Changing a minibinder against a 2Fe-2S ferredoxin-type protein

The target is a 2Fe-2S ferredoxin-type domain-containing protein from a Betaproteobacteria bacterium.

Target sequence: MGPRHQSGWGLCRLMIKLFFIQPDGAIREAMAQNGQTLLSAAQEAGIEGLVAECGGNCTCATCHCFIEPAHAKEMFEPSEEEEAMLGFTAIPREEHSRLACQIVVEYFMDGLRVYLPERQF

Starting binder sequence: DFFLDLLKSAKSKEELREVSKTYSKRKVKYVKKQAEKGASEEEIEKMKEEYRRFIRIVIILLQ

Predicted structure:
């Protein structure tokens, strides 16, 4: 049976719920598949505040976000390339700053809170 | 400058993104090298602001 959910069918049942916190405190929900980038999930949900002018291919600093500390502890650290790009963000990077195109959503991230900066450029 | 001319010559959004990708990779590498050579914080910030100005142009053109 369901080897995929180990599991019946359901991409719906495998979805990961994310919360994007706007600069004004408004909360937007998004649903992501395991293996989807955080940026792609936000774009599919119509979340404003991520520009990603490079098309999400890891060569720009305009998908900057802040990851809540609890989840950040369990996530991969930024690569050297991401660290360098974080130096160019319009709102200065902080301890848990990431580029949303560089985060691959995983099941443990269910409930992840992602805070968006006031601007990307 | 060379990259601004490439932006002006781009005939598609894909070309714009490729120009932006090339520019960004070179700029980040250049700024890293200048920091390693002892460029001041003020000089580094000026280079970063040049990057942001270029990206704003790219974003406008992609709209």
């Amino acid at each position: 049976m369901g080897p995929r959910h180990q599991s019946g069918w359901g991409l719906c049942r495998l979805m990961i719920k994310l919360f994007f916190i706007q600069p004004d405190g408004a909360i937007r929900e998004a649903m992501a598949q395991n293996g989807q980038t955080l940026l792609s999930a936000a774009q599919e949900a119509g979340i404003e505040g991520l520009v990603a002018e490079c098309g999400g291919n890891c060569t720009c600093a305009t998908c900057h976000c802040f990851i809540e500390p609890a989840h950040a502890k369990e996530m991969f650290e930024p690569s050297e390339e991401e660290e360098a790009m974080l130096g160019f963000t319009a709102i200065p990077r902080e301890e848990h700053s990431r580029l949303a195109c560089q985060i691959v959503v995983e099941y443990f991230m269910d409930g992840l809170r992602v805070y968006l900066p006031e601007r990307q450029f | 400058d060379f990259f601004l001319d490439l932006l002006k010559s781009a005939k598609s959004k894909e070309e714009l993104r490729e120009v932006s990708k090339t520019y960004s990779k070179r700029k980040v590498k250049y700024v890293k090298k200048q920091a390693e050579k002892g460029a001041s914080e003020e000089e580094i910030e000026k280079m970063k602001e040049e990057y942001r100005r270029f990206i704003r142009i790219v974003i406008i053109l992609l709209q």

All structures and binding outcomes here are computed predictions, not measurements.

What happens when the binder's Lys48 changes to Arg? Prediction: the mutant ranks higher than the starting design and becomes the current lead. Both side chains lie against the target's Gly87 and Phe88 and hydrogen-bond to the Gly87 backbone. The binder's Tyr51 and Arg52 gain hydrogen bonds to the target backbone at Ala61 and Gly87 respectively, so arginine's broader tip may help settle its neighbours.

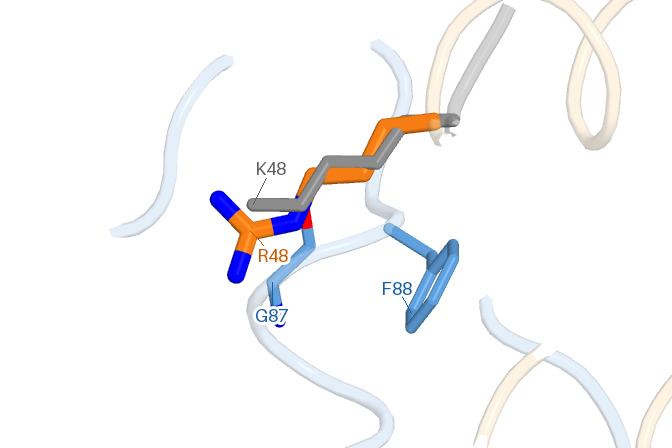
Lys48 to Arg beside the target's Gly87 and Phe88, with the old side chain gray, the new one orange and target residues blue. Throughout, dashed lines are the polar contacts of just the one model drawn; the text counts only contacts that most of the models share.

How does the binder fare with Phe2 to Tyr? Prediction: it ranks about level with the current lead, which stays. Neither ring, on the first helix, makes lasting contact with the target.

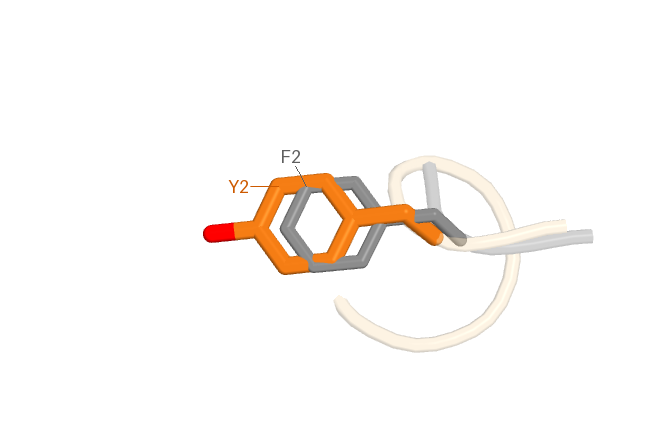
Phe2 to Tyr, with no target residue near enough to draw.

What about Val31 to Lys, Tyr51 to Phe and Ile59 to Val together? Prediction: the ranking hardly moves, and none is kept. Lys31 still meets the target's Phe88. Lacking a hydroxyl, Phe51 loses the bond to the target's Ala61 but adds contact with its Cys60 and Met85. The shorter Val59 keeps the target's Val51 and Phe121 but misses Glu53. With the binder's Arg52 also losing backbone bonds, gains and losses may cancel.

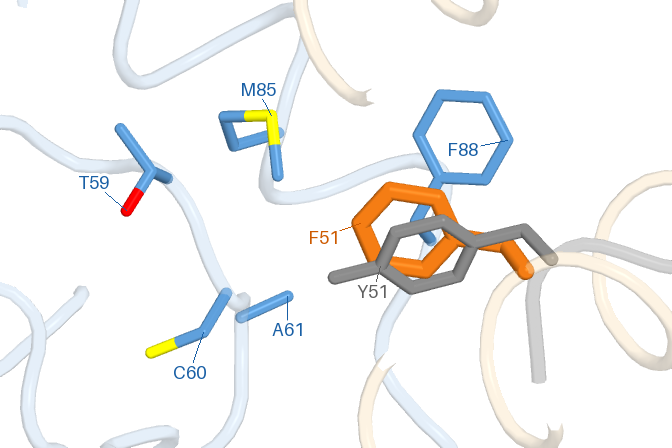
Tyr51 to Phe among the target's Thr59, Cys60, Ala61, Met85 and Phe88.

What does Ala39 to Val do? Prediction: this mutant ranks much like the current lead and is set aside. The position is in a binder loop, off the interface with either residue.

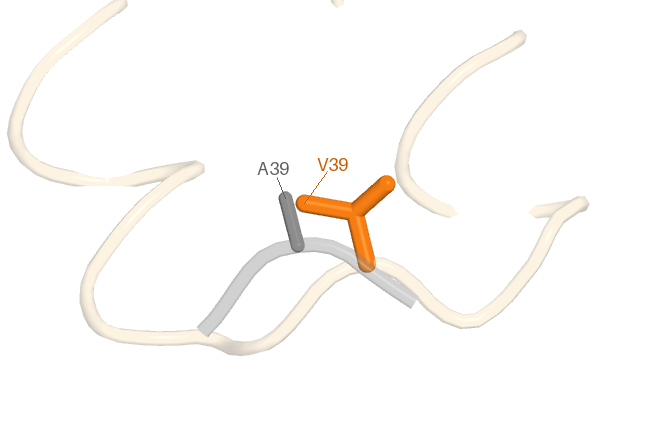
Ala39 to Val, with no target residue in drawing range.

What if Leu7 to Ile, Ala39 to Val and Leu62 to Asp are combined? Prediction: the mutant ranks higher, and all three enter the current lead. Binder positions 7 and 39 stay off the interface. Leu62 rested against the target's Glu53, whereas Asp62 has no stable contact and the binder's Val58 now meets that glutamate. The binder's Ser24 and Arg48 lose hydrogen bonds to the target backbone. The contacts do not clearly explain the gain, and no single change can be credited.

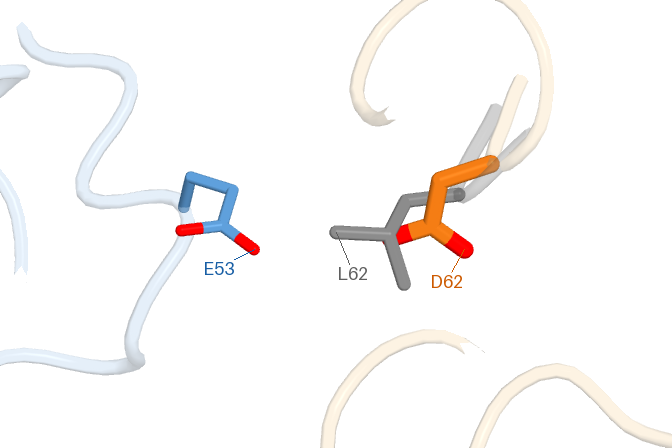
Leu62 to Asp near the target's Glu53.

Where does Lys25 to Arg leave the binder? Prediction: at about the same rank, so the lysine stays. Lys25, on the second helix, leans on the target's Thr59, while arginine keeps the charge but only grazes it.

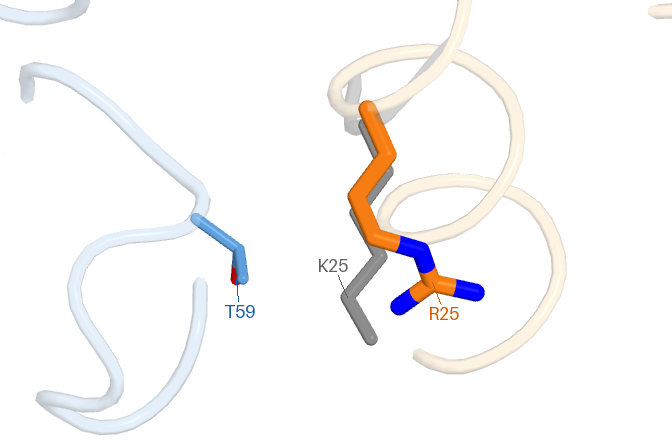
Lys25 to Arg beside the target's Thr59.

What comes of Ser24 to Tyr, Tyr51 to Asp and Arg52 to Leu? Prediction: the mutant ranks far lower and is dropped. It cannot be placed reliably on the target, so its contacts are unknown. In the current lead, Ser24 skims the target's Thr59, Tyr51 bonds to its Ala61 and touches Phe88, and Arg52 bonds to its backbone from Gly87 to Thr89. Leucine's side chain cannot hydrogen-bond, aspartate lacks tyrosine's ring, and Tyr24 adds bulk; any of these could be responsible.

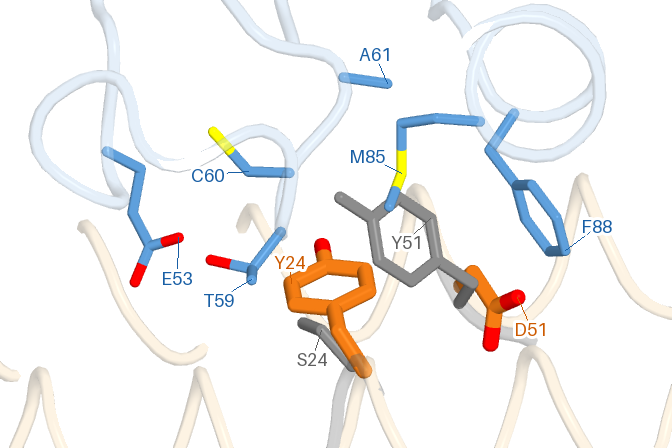
Ser24 to Tyr and Tyr51 to Asp, overlaid on the current lead's pose, with the target's Glu53, Thr59, Cys60, Ala61, Met85 and Phe88.

How do Lys21 to Ile, Lys25 to Val and Val28 to Ile fare? Prediction: they rank far lower, and the current lead stands. Binder position 21 moves from the target's Thr59 to Cys54, Val25 still touches Thr59, and Ile28 keeps Met85 and Phe88 but loses Ala84. Trading two flexible, charged side chains for branched ones may suit this polar loop poorly, though position 28 could also matter.

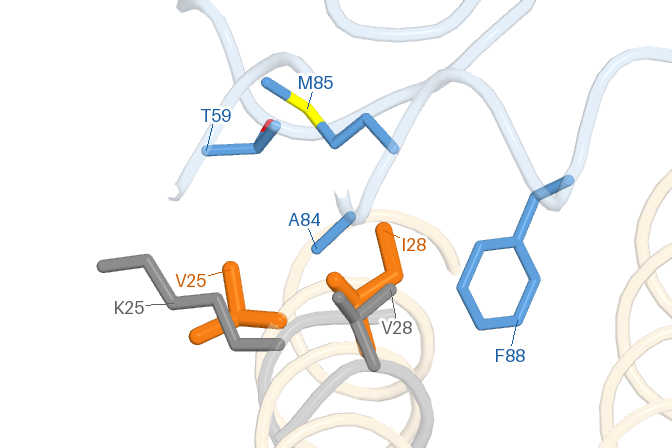
Val28 to Ile and Lys25 to Val, with the target's Thr59, Ala84, Met85 and Phe88.

What is the effect of Lys27 to Ile? Prediction: a lower rank, so Lys27 remains. Either residue only brushes the target's Phe88. The binder's Ile55 gains contact with the target's Glu53, but Arg52 loses its bond to the Phe88 backbone, suggesting an indirect cost.

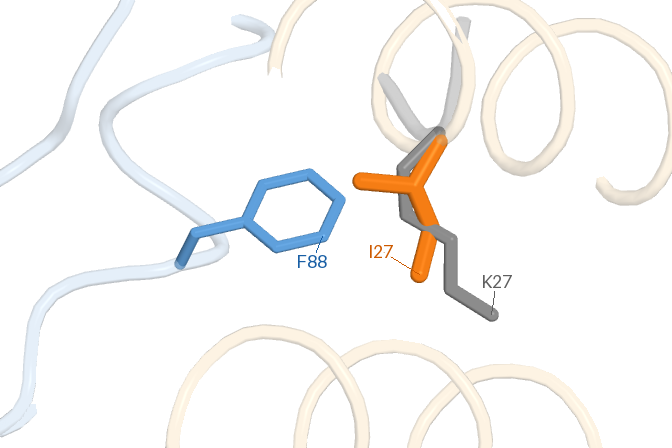
Lys27 to Ile near the target's Phe88.

What follows from Ile59 to Arg? Prediction: the mutant ranks far below the current lead and is discarded. Isoleucine sits against the target's Val51, Glu53 and Phe121. Arginine loses Glu53 despite their opposite charges. That glutamate also loses its hydrogen bond from the binder's Ser20 and ends up near the binder's like-charged Asp62. A long, charged side chain probably fits this largely hydrophobic spot badly.

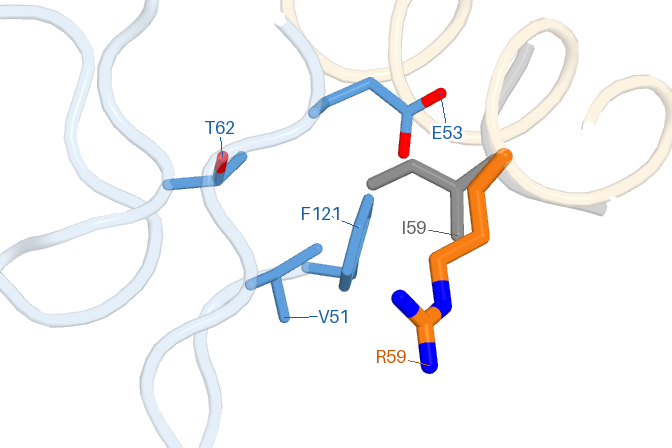
Ile59 to Arg among the target's Val51, Glu53, Thr62 and Phe121.

What about Val19 to Ile, Thr22 to Ile and Arg48 to Lys? Prediction: this combination ranks lower and is not adopted. Neither new isoleucine engages the target. Lys48 regains the hydrogen bond to the target's Gly87, but the salt bridge from the binder's Lys32 to the target's Glu80 disappears. The result fits the earlier preference for Arg48 without isolating it.

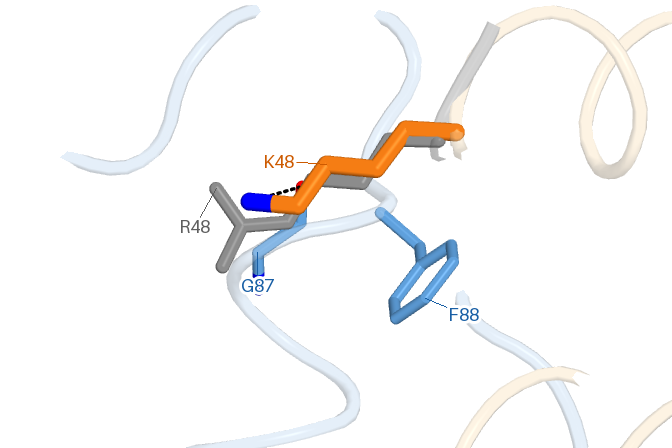
Arg48 to Lys beside the target's Gly87 and Phe88.

How does Glu49 to Asp compare? Prediction: it ranks higher and joins the current lead. Neither acid, on the binder's third helix, holds a contact with the target. The binder's Ile55 now meets the target's Glu53, but this also happened with Ile27, so it hardly explains the gain.

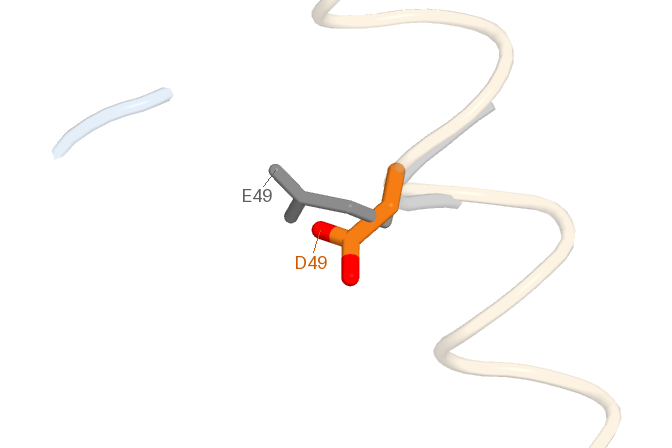
Glu49 to Asp, with no target residue close enough to show.

What happens with Glu18 to Arg, Lys27 to Ile and Asp62 to Leu? Prediction: the mutant ranks far lower, and all three are left behind. Arg18 stays off the interface, Ile27 grazes the target's Phe88, and Leu62 returns to its Glu53. The binder's Tyr51 loses its bond to the target's Ala61. Ile27 alone cost less, so the other changes probably contribute.

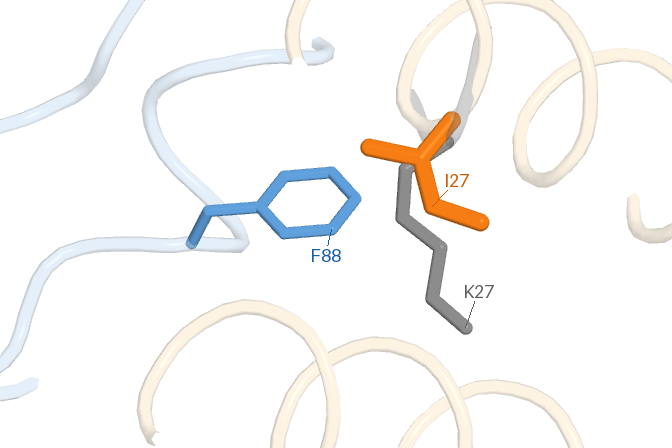
Lys27 to Ile, shown with the target's Phe88.

What does Arg48 to Val do? Prediction: the rank falls far lower, and Arg48 stays. Valine touches the target's Phe88 but no longer reaches Gly87. The binder's Arg52 loses its bond to Gly87, and Ile55 leaves the target's Glu53. Length, and perhaps positive charge, seems to matter here.

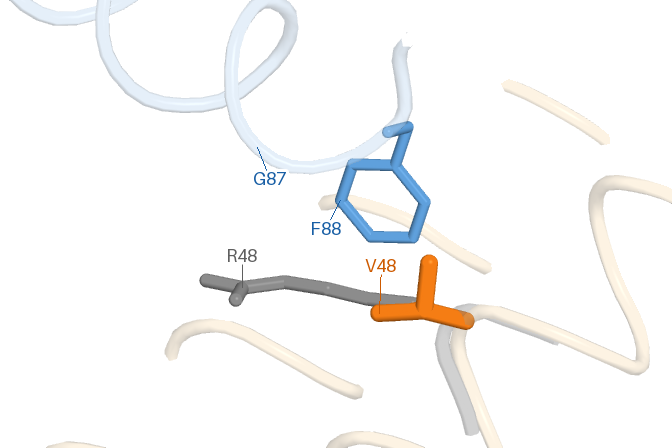
Arg48 to Val next to the target's Gly87 and Phe88.

How do Phe3 to Trp, Lys27 to Ile and Lys37 to Leu do together? Prediction: they rank lower, leaving the current lead in place. Binder positions 3 and 37 have no lasting target contact, and Ile27 again just skims the target's Phe88. Its earlier solo result suggests that Ile27 could account for the drop.

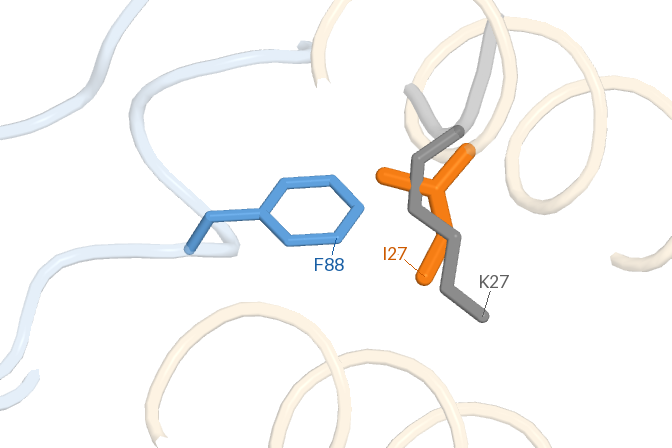
Lys27 to Ile alongside the target's Phe88.

What results from Glu41 to Lys, Lys46 to Ala and Ile60 to Tyr? Prediction: the mutant ranks about the same and is not kept. All three lie on the binder's third helix, outside the interface. The binder's Arg48 recovers its bond to the target's Gly87, with no evident benefit.

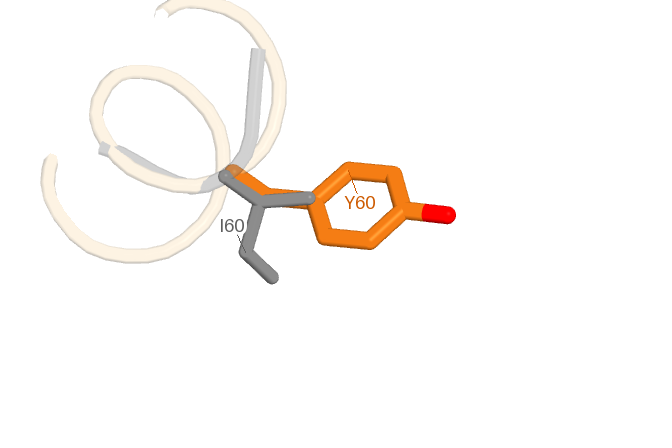
Ile60 to Tyr, with no target residue nearby to draw.

The best design overall carries Leu7 to Ile, Ala39 to Val, Lys48 to Arg, Glu49 to Asp and Leu62 to Asp. It ranks far higher than the start, with a confidently predicted interface.

Final binder sequence: DFFLDLIKSAKSKEELREVSKTYSKRKVKYVKKQAEKGVSEEEIEKMRDEYRRFIRIVIILDQ

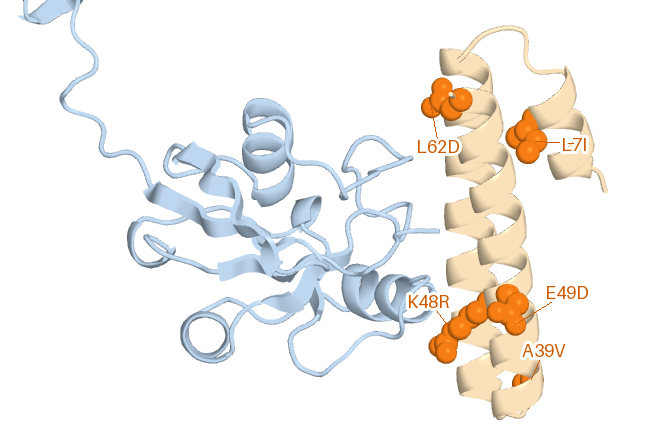
The final complex, with the target pale blue, the binder pale orange and side chains that differ from the start as orange spheres.

The predictions favor a binder whose second and third helices surround the target's Phe88, using Val28, Val31, Arg48 and Tyr51. Position 48 does best with arginine, ahead of lysine and far ahead of valine. Arg52 donates hydrogen bonds to the target backbone from Gly87 to Thr89, although it was never changed alone. Position 51 appears to suit an aromatic ring, and position 59 a compact hydrophobic side chain facing the target's Val51 and Phe121. The binder's Ile55 and Val58 cover the target's Glu53, Ser20 hydrogen-bonds to it, and Lys32 pairs with the target's Glu80. Aspartate is favored at binder position 49, and less certainly at 62, without direct contact.

The predictions argue against Val48, Arg59 and Ile27 in the binder, against replacing Ser24, Tyr51 and Arg52 together with Tyr, Asp and Leu, and against combining Ile21, Val25 and Ile28.